The starting design is a 113-residue nanobody set against the HicB family antitoxin of a type II toxin-antitoxin system from Rosenbergiella collisarenosi. All structures and effects described here are computed predictions, plausible but untested by experiment.

Target sequence: MKYALKIEFDPNTDSYLATCRDLPLMASVGCTLADCILEASYGLQAAIELEKEQGRPEPIPSKAFDNEYLVAPASNGSF

Starting nanobody: QVQLQESGGGLVQAGGSLRLSCAASGNTSSILAIGWYRQAPGKEREFVAAIHIFGITTYADSVKGRFTISRDNAKNTVYLQMNSLKPEDTAVYYCASTYGRYWGQGTQVTVSS

In silico complex, binder last:
Amino acid sequence: MKYALKIEFDPNTDSYLATCRDLPLMASVGCTLADCILEASYGLQAAIELEKEQGRPEPIPSKAFDNEYLVAPASNGSF
Amino acid sequence: QVQLQESGGGLVQAGGSLRLSCAASGNTSSILAIGWYRQAPGKEREFVAAIHIFGITTYADSVKGRFTISRDNAKNTVYLQMNSLKPEDTAVYYCASTYGRYWGQGTQVTVSS
Repeated sequence: MKYALKIEFDPNTDSYLATCRDLPLMASVGCTLADCILEASYGLQAAIELEKEQGRPEPIPSKAFDNEYLVAPASNGSF
Repeated sequence: QVQLQESGGGLVQAGGSLRLSCAASGNTSSILAIGWYRQAPGKEREFVAAIHIFGITTYADSVKGRFTISRDNAKNTVYLQMNSLKPEDTAVYYCASTYGRYWGQGTQVTVSS
């Protein structure tokens, strides 16, 4: 299940920020786009786990806009 | 470890304004986002607004144009300016950090007609 991320570059910190409309408090930062996407996969998983711990269901992913990235939550999930 | 403390709640007439504050203390350097949620009696907690480290803001549709979130980095404090308040805005308002990892204890906002 993939979530739509908005990824923006901040020239002041020379870094990328990923945010998610389906998980408003999810945020991830990386020095490159690829690093930011990787960090976002872990951020999505952490945010979803905390929603479940608080008794809320995993959000249904919204459809991505043209300028957004589809990223799956990172998982240790071969069990 | 992060502590979040809300303040500024109270009773206000419909059409009025309040400003909520969320003061962050502890290991605040790891915070990438602070946001507000609210919960009315008998309802599920709902998202209100968030601000991210680059100043990017997000609002629930029900509050767009009426509420404004802002940040004072020198004070490690996030503000929620609530204008044009309606009785349906009555709730306990909670401040939360990145991923919803840390939450404050809440502040009551009551809007009378």

Residues are numbered sequentially along each chain, not by an antibody scheme. The nanobody gathers around a target loop running from Pro24 to Ala27. In CDR3, Tyr99 forms a backbone-to-backbone hydrogen bond with target Leu25, hydrogen-bonds to the backbone of Ala27, and rests against Met26 and the helical residues Gly43, Ala46 and Ala47. Its neighbor Gly100 makes a backbone hydrogen bond to target Gln54. In CDR2, His52 lies on target Thr19 and hydrogen-bonds to the backbone of Pro24, while Phe54 and Ile56 cover the target's strands at Glu8, Asp10 and Leu17. Leu32 of CDR1 meets target Ala27. The framework also takes part, with Tyr37, Phe47 and Trp103 against target Leu25, Pro24 and Gln54, respectively.

Each candidate is made from the current lead, the best design so far, and compared with it. The first carries Ala33Leu in CDR1 and is strongly disfavored by the calculation. Ala33 only grazes target Leu25, and with leucine there the nanobody cannot be placed reliably on the target. A small residue with little contact does not necessarily mark an empty pocket, and this one may have no room to grow.

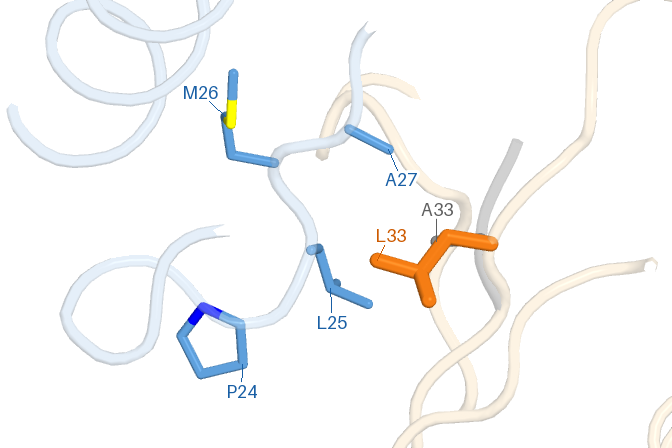
Ala33Leu is laid onto the earlier design's pose near target Pro24, Leu25, Met26 and Ala27, with the old side chain in gray, the new one in orange and target residues in blue. The close-ups each come from a single predicted structure, whose polar contacts are dashed; the description keeps to bonds found in a majority of the models.

With Gly100Leu in CDR3, predicted binding is weaker. The glycine hydrogen-bonds through its backbone to target Gln54, whereas the leucine variant has no dependable pose. Glycine permits tight turns and close approaches that other residues resist, and the loop may rely on that freedom.

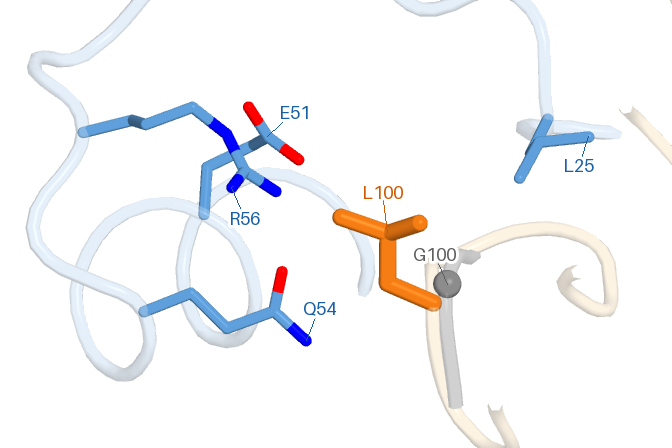
Gly100Leu is laid onto the earlier design's pose beside target Leu25, Glu51, Gln54 and Arg56.

Phe54Tyr, in CDR2, sharply decreases predicted affinity. The phenylalanine ring lies against target Asp10 and Leu17, and adding a single hydroxyl leaves the binding mode uncertain. One possibility is that the hydroxyl would have to shed water without finding a well-placed hydrogen-bond partner.

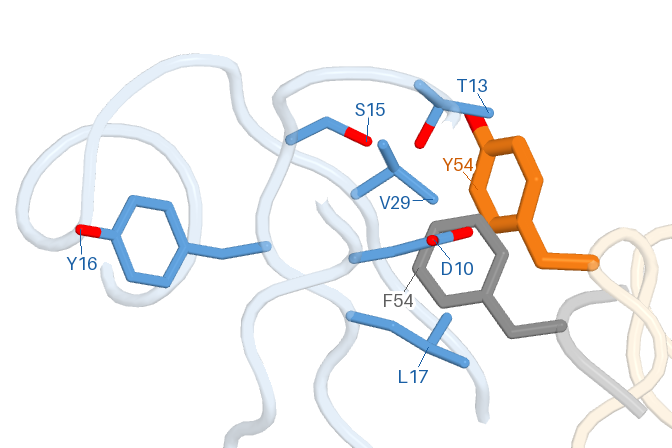
Phe54Tyr is shown with target Asp10, Thr13, Ser15, Tyr16, Leu17 and Val29.

The CDR3 mutation Tyr99His is predicted to be beneficial. Histidine preserves the backbone bond to target Leu25 and the packing against Met26, Gly43, Ala46 and Ala47. It now rests on target Ala27 instead of hydrogen-bonding to it, and nanobody Leu32 gains contact with target Ser28. The smaller ring may settle more easily between the target's loop and helix in this design. This candidate becomes the current lead.

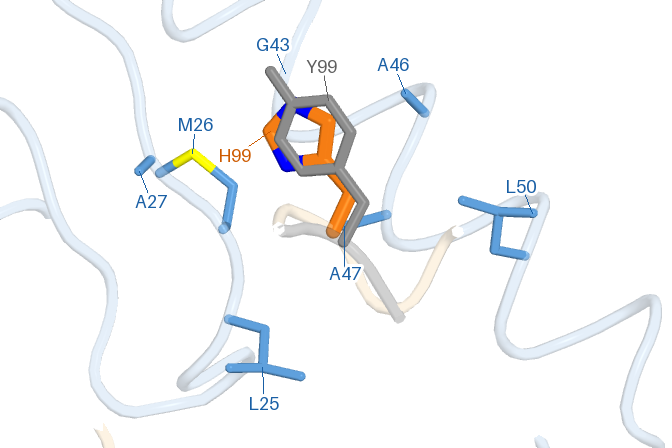
Tyr99His is shown among target Leu25, Met26, Ala27, Gly43, Ala46 and Ala47.

Arg101Glu reverses a charge in CDR3 and is predicted to be neutral. Arginine lies against Leu50 on the target's helical surface, which glutamate only brushes. Neither that packing nor the positive charge appears essential. The current lead keeps Arg101.

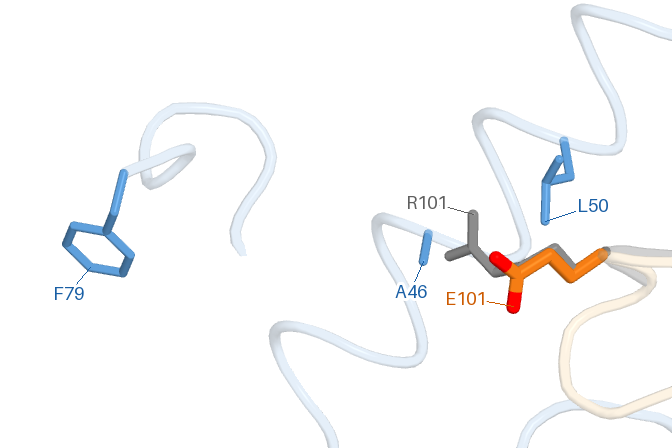
Arg101Glu is shown near target Ala46, Leu50 and Phe79.

The next candidate combines Leu32Gln in CDR1 with Phe54Tyr in CDR2, and its predicted binding is much weaker. In the current lead, Leu32 covers target Ala27, Ser28 and Val29, and Phe54 covers target Asp10, Thr13 and Leu17. Making both side chains more polar leaves no trustworthy model of the complex. Because Phe54Tyr is already strongly disfavored alone, this result says little about Leu32Gln itself.

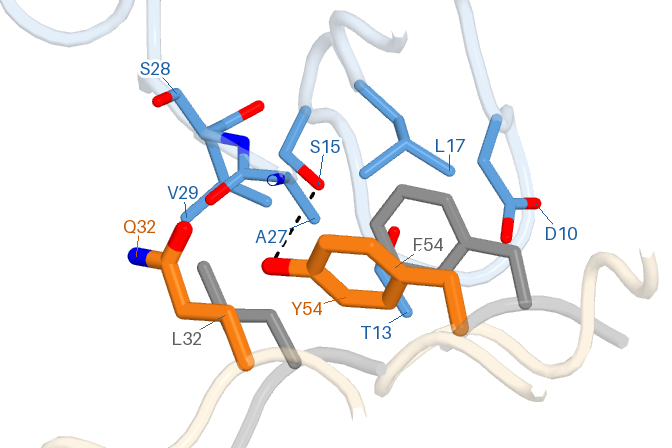
Leu32Gln and Phe54Tyr are shown with target Asp10, Thr13, Leu17, Ala27, Ser28 and Val29.

Arg101Phe is predicted to be highly deleterious. The ring touches more of the target than arginine does, reaching Ala46 and Glu49 as well as Leu50. Other contacts shift too: nanobody Ala33 and Thr98 engage target Leu25, and nanobody Arg45 trades a like-charge approach to target Arg56 for a backbone hydrogen bond. His99, however, loses its backbone bond to target Leu25. The new packing may come at the price of pulling CDR3 out of register, so more contact need not mean a better design.

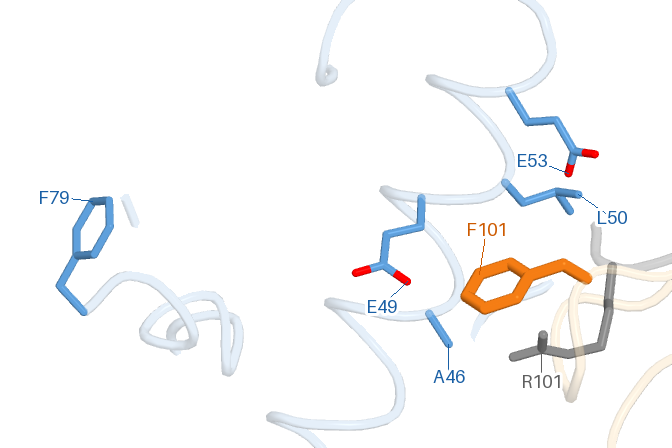
Arg101Phe is shown beside target Ala46, Glu49, Leu50, Glu53 and Phe79.

Thr98Ser removes one methyl group from CDR3, and predicted binding becomes far weaker. Threonine only skims target Leu25 and Ala27, yet the serine variant has no well-defined position on the target. Such slight contacts do not explain so large an effect.

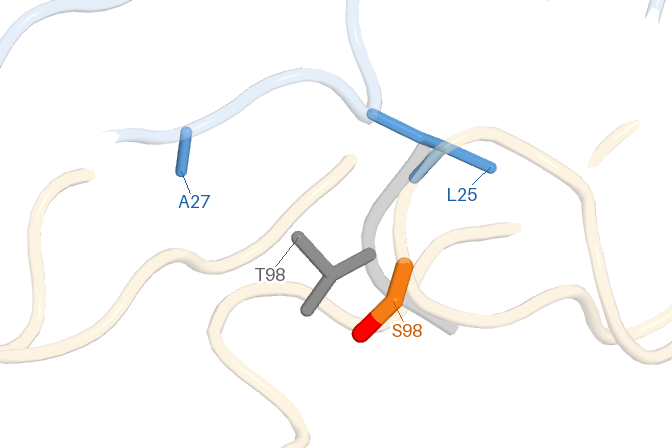
Thr98Ser is shown near target Leu25 and Ala27.

In CDR2, His52Leu is disfavored by the calculation. Leucine still lies on target Thr19, but its hydrocarbon side chain cannot reproduce histidine's hydrogen bond to the backbone of target Pro24. Nonpolar packing alone seems a poor substitute for a ring bearing a polar group.

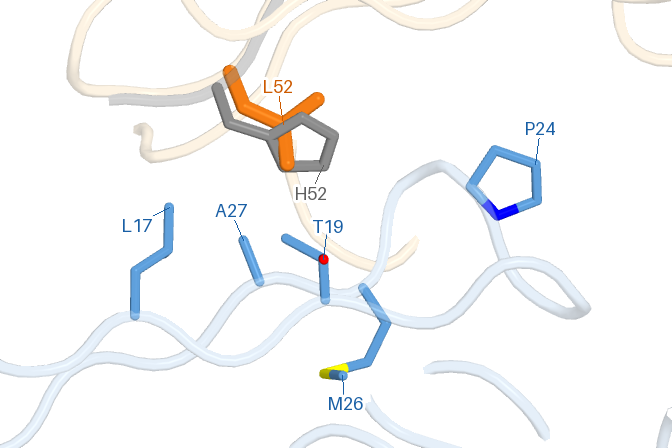
His52Leu is shown with target Leu17, Thr19, Pro24, Met26 and Ala27.

When Thr28Val in CDR1 is paired with His52Tyr in CDR2, predicted affinity increases greatly. Tyrosine retains the contact with target Thr19 and the hydrogen bond to the Pro24 backbone, and its larger ring also reaches target Leu17 and Ala27. Nanobody residue 28 has no persistent contact with the target as either threonine or valine. The contacts point toward Tyr52, although the pair does not separate the two effects. Both mutations pass into the current lead.

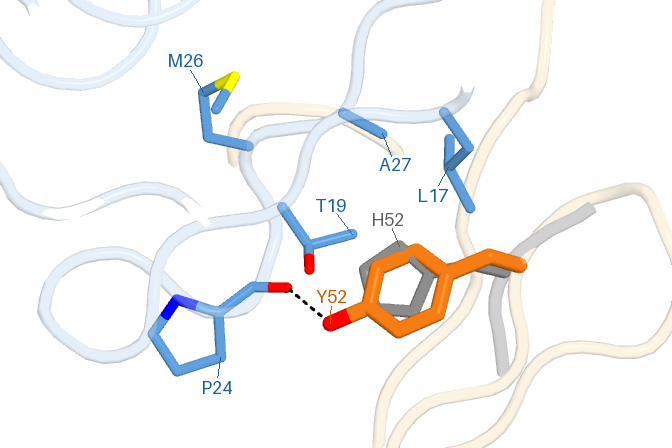
His52Tyr is shown with target Leu17, Thr19, Pro24, Met26 and Ala27.

His99Tyr restores the original CDR3 residue and leaves predicted binding about the same. Tyrosine keeps the backbone bond to target Leu25 and the packing on Met26, Gly43, Ala46 and Ala47, while the contact with Ala27 drops away. Histidine's earlier advantage thus seems to depend on the surrounding sequence, and either ring serves here. His99 is retained.

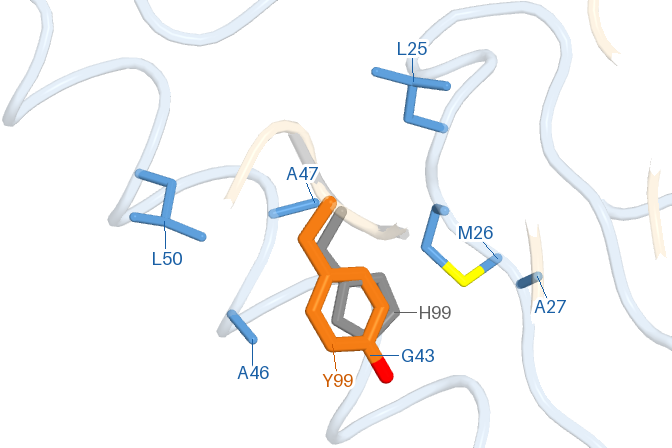
His99Tyr is shown among target Leu25, Met26, Ala27, Gly43, Ala46 and Ala47.

The calculation is indifferent to Ile34Leu in CDR1. Both isomers make only glancing contact with target Leu25, so moving the branch point probably changes little that the target encounters. Ile34 stays.

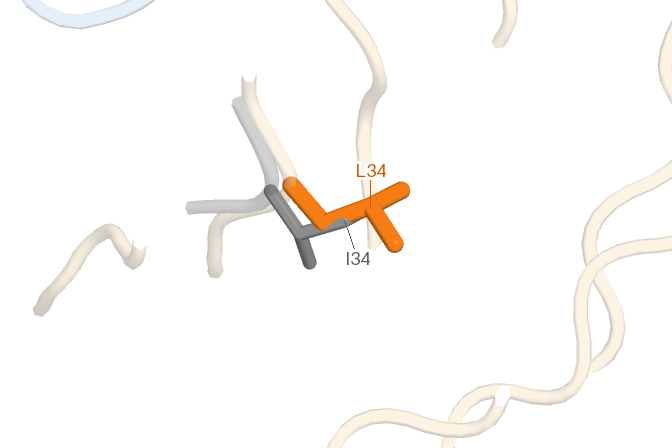
Ile34Leu is shown with no target residue close enough to be drawn.

With Tyr52Lys, predicted affinity decreases steeply. Lysine still touches target Thr19 and hydrogen-bonds to the Pro24 backbone, but it gives up the packing on Leu17 and Ala27. Its CDR2 neighbors loosen as well: Phe54 leaves target Ser15, and Ile56 leaves target Glu8 and Leu17. A new backbone hydrogen bond between nanobody Arg45 and target Arg56 does not compensate. The polar bond at position 52 is apparently insufficient without a broad ring to help seat the loop.

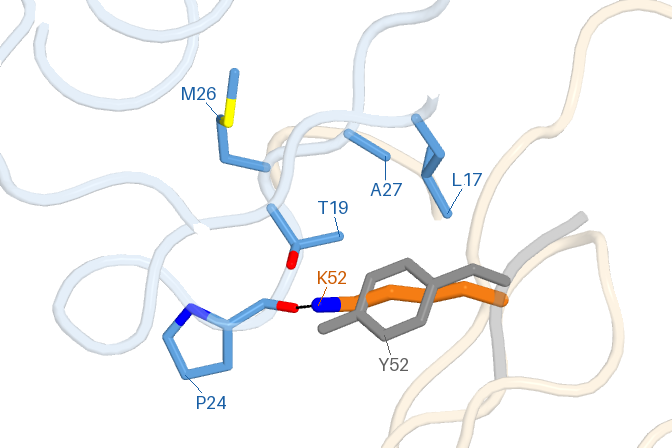
Tyr52Lys is shown with target Leu17, Thr19, Pro24, Met26 and Ala27.

Tyr52Ala, at the same position, is strongly disfavored by the calculation. A methyl group can supply neither the packing on target Leu17, Thr19 and Ala27 nor the side-chain hydrogen bond to Pro24, and no reliable pose emerges. This supports a role for Tyr52 as an anchor.

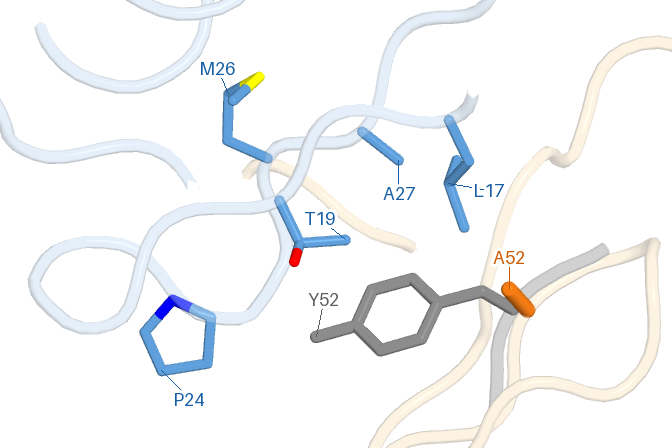
Tyr52Ala is laid onto the earlier design's pose near target Leu17, Thr19, Pro24, Met26 and Ala27.

Back in CDR3, Thr98Asp is predicted to be neutral. Threonine's light contacts with target Leu25 and Ala27 give way to an equally light one with target Leu50. Nearby, nanobody Ala96 comes to rest on target Leu25, while His99 slips off target Ala27. These small changes may offset one another, but they do not reveal why aspartate is tolerated where serine is not. The current lead keeps Thr98.

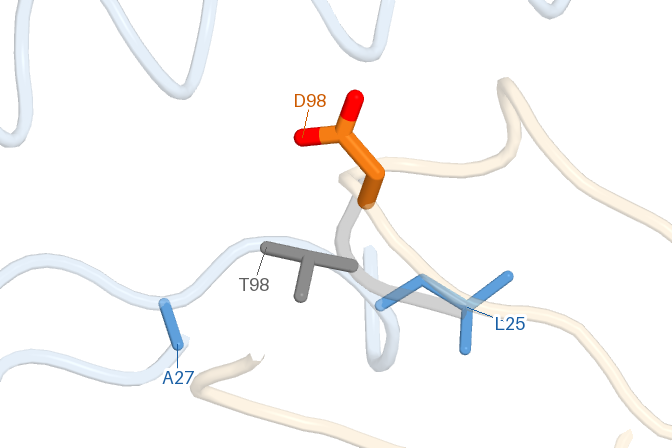
Thr98Asp is shown near target Leu25 and Ala27.

For Gly100Asp, predicted binding is much weaker. Glycine's backbone hydrogen bond to target Gln54 disappears, and aspartate makes only marginal contact with target Leu50. Next door, His99 loses its backbone bond to target Leu25 and its packing on Met26 and Ala27. Nanobody Ala33 and Thr98 pick up contacts with target Leu25, and Tyr52 with target Pro24, without making up the loss. The rearrangement around Leu25 resembles the one seen with Arg101Phe. Since both a nonpolar and an acidic replacement are disfavored at position 100, the difficulty may lie in fitting a side chain there at all.

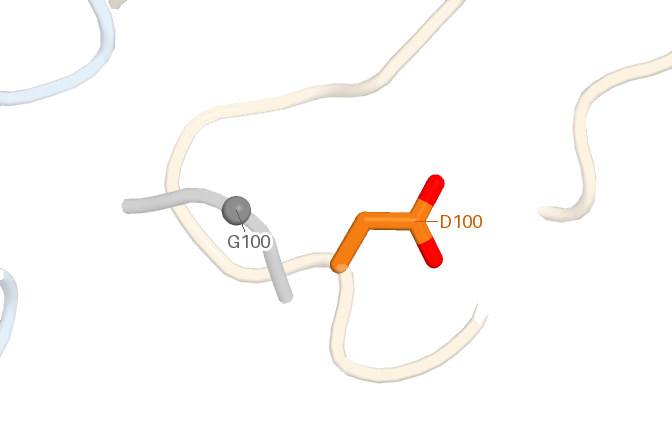
Gly100Asp is shown with the old binder laid onto the new pose and no target residue close enough to be drawn.

Ser97Asp, also in CDR3, is predicted to be highly deleterious. Serine sits at the edge of contact with target Leu25, and the aspartate variant yields no convincing arrangement of the complex. A larger, charged group may be hard to accommodate beside this hydrophobic target residue, though the contacts alone cannot settle the cause.

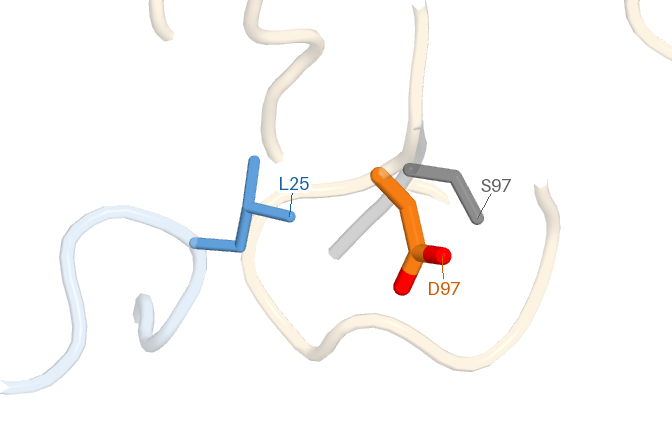
Ser97Asp is laid onto the earlier design's pose beside target Leu25.

The calculation's verdict on Ile53Tyr, in CDR2, is strongly unfavorable. Isoleucine lies across target Leu17 and Val29, whereas tyrosine keeps only the contact with Val29. A compact, branched hydrocarbon seems to match this pair of aliphatic residues better than a long, flat ring with a polar tip.

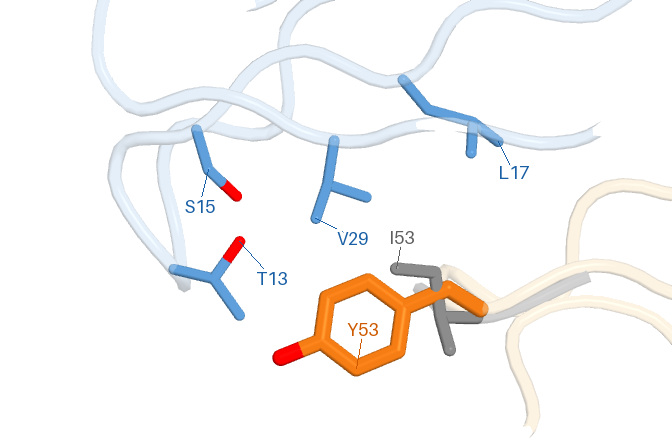
Ile53Tyr is shown with target Thr13, Ser15, Leu17 and Val29.

With Ile56Ser, further along CDR2, predicted affinity increases. Isoleucine presses against target Glu8 and Leu17, while serine gives up that packing and forms a hydrogen bond to Glu8. Nanobody Ile53 also loses its contact with target Leu17, which suggests that losing this contact is not the whole explanation for Ile53Tyr. A hydroxyl is plausibly a better neighbor for a charged carboxylate than a hydrocarbon is, enough to outweigh the reduced packing. Ser56 joins the current lead.

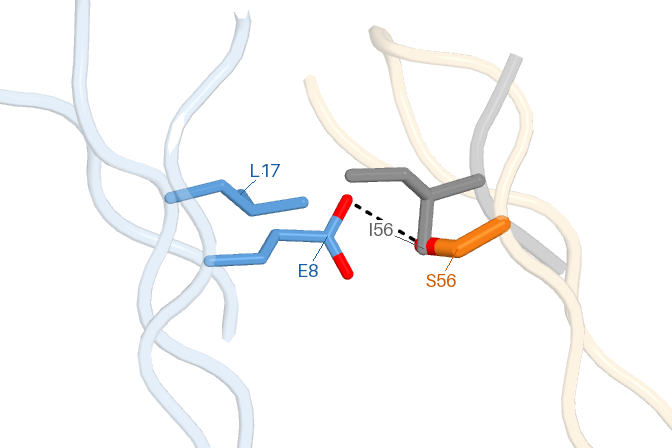
Ile56Ser is shown with target Glu8 and Leu17.

This candidate is the best design overall. It carries Thr28Val, His52Tyr, Ile56Ser and Tyr99His, its predicted binding is far stronger than that of the starting nanobody, and its interface is modelled with confidence.

Final nanobody: QVQLQESGGGLVQAGGSLRLSCAASGNVSSILAIGWYRQAPGKEREFVAAIYIFGSTTYADSVKGRFTISRDNAKNTVYLQMNSLKPEDTAVYYCASTHGRYWGQGTQVTVSS

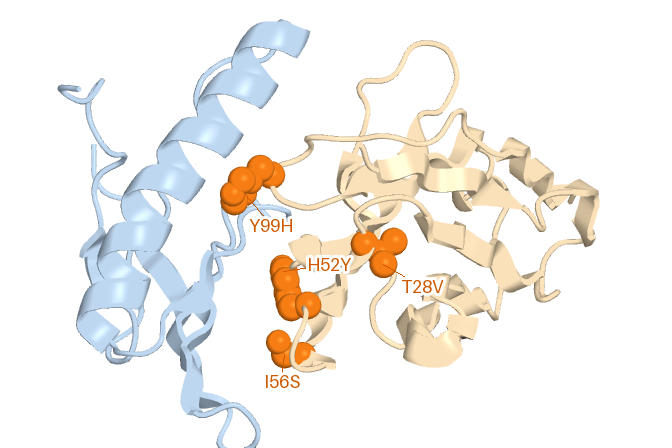
The whole final complex is shown with the target in pale blue, the nanobody in pale orange and the side chains that differ from the start as orange spheres.

Against this target, the predictions favor a binder that holds the loop from Pro24 to Ala27 through both backbone hydrogen bonds and packing. Nanobody position 52 does best with tyrosine, which bonds to the backbone of target Pro24 while covering Leu17 and Thr19. Position 99 takes histidine or tyrosine, with the ring against target Met26, Gly43, Ala46 and Ala47 and the backbone paired with Leu25, and it appears to benefit from a glycine at position 100. The framework aromatics complete this core in the final model, with Tyr37 and Trp103 on target Leu25 and Phe47 on target Pro24.

Over the target's strands, the predictions favor phenylalanine at 54 and isoleucine at 53, near target Leu17 and Val29, and a small hydrogen-bonding serine at 56, facing target Glu8. Nanobody Leu32 covers target Ala27 to Val29, though it is never varied alone. There is some latitude for leucine at 34, aspartate at 98 and glutamate at 101. The calculation argues against leucine, lysine or alanine at 52, tyrosine at 53 or 54, added bulk at 33 or 100, aspartate at 97, serine at 98 and phenylalanine at 101. It also suggests avoiding new packing that comes at the cost of the backbone bond between nanobody residue 99 and target Leu25.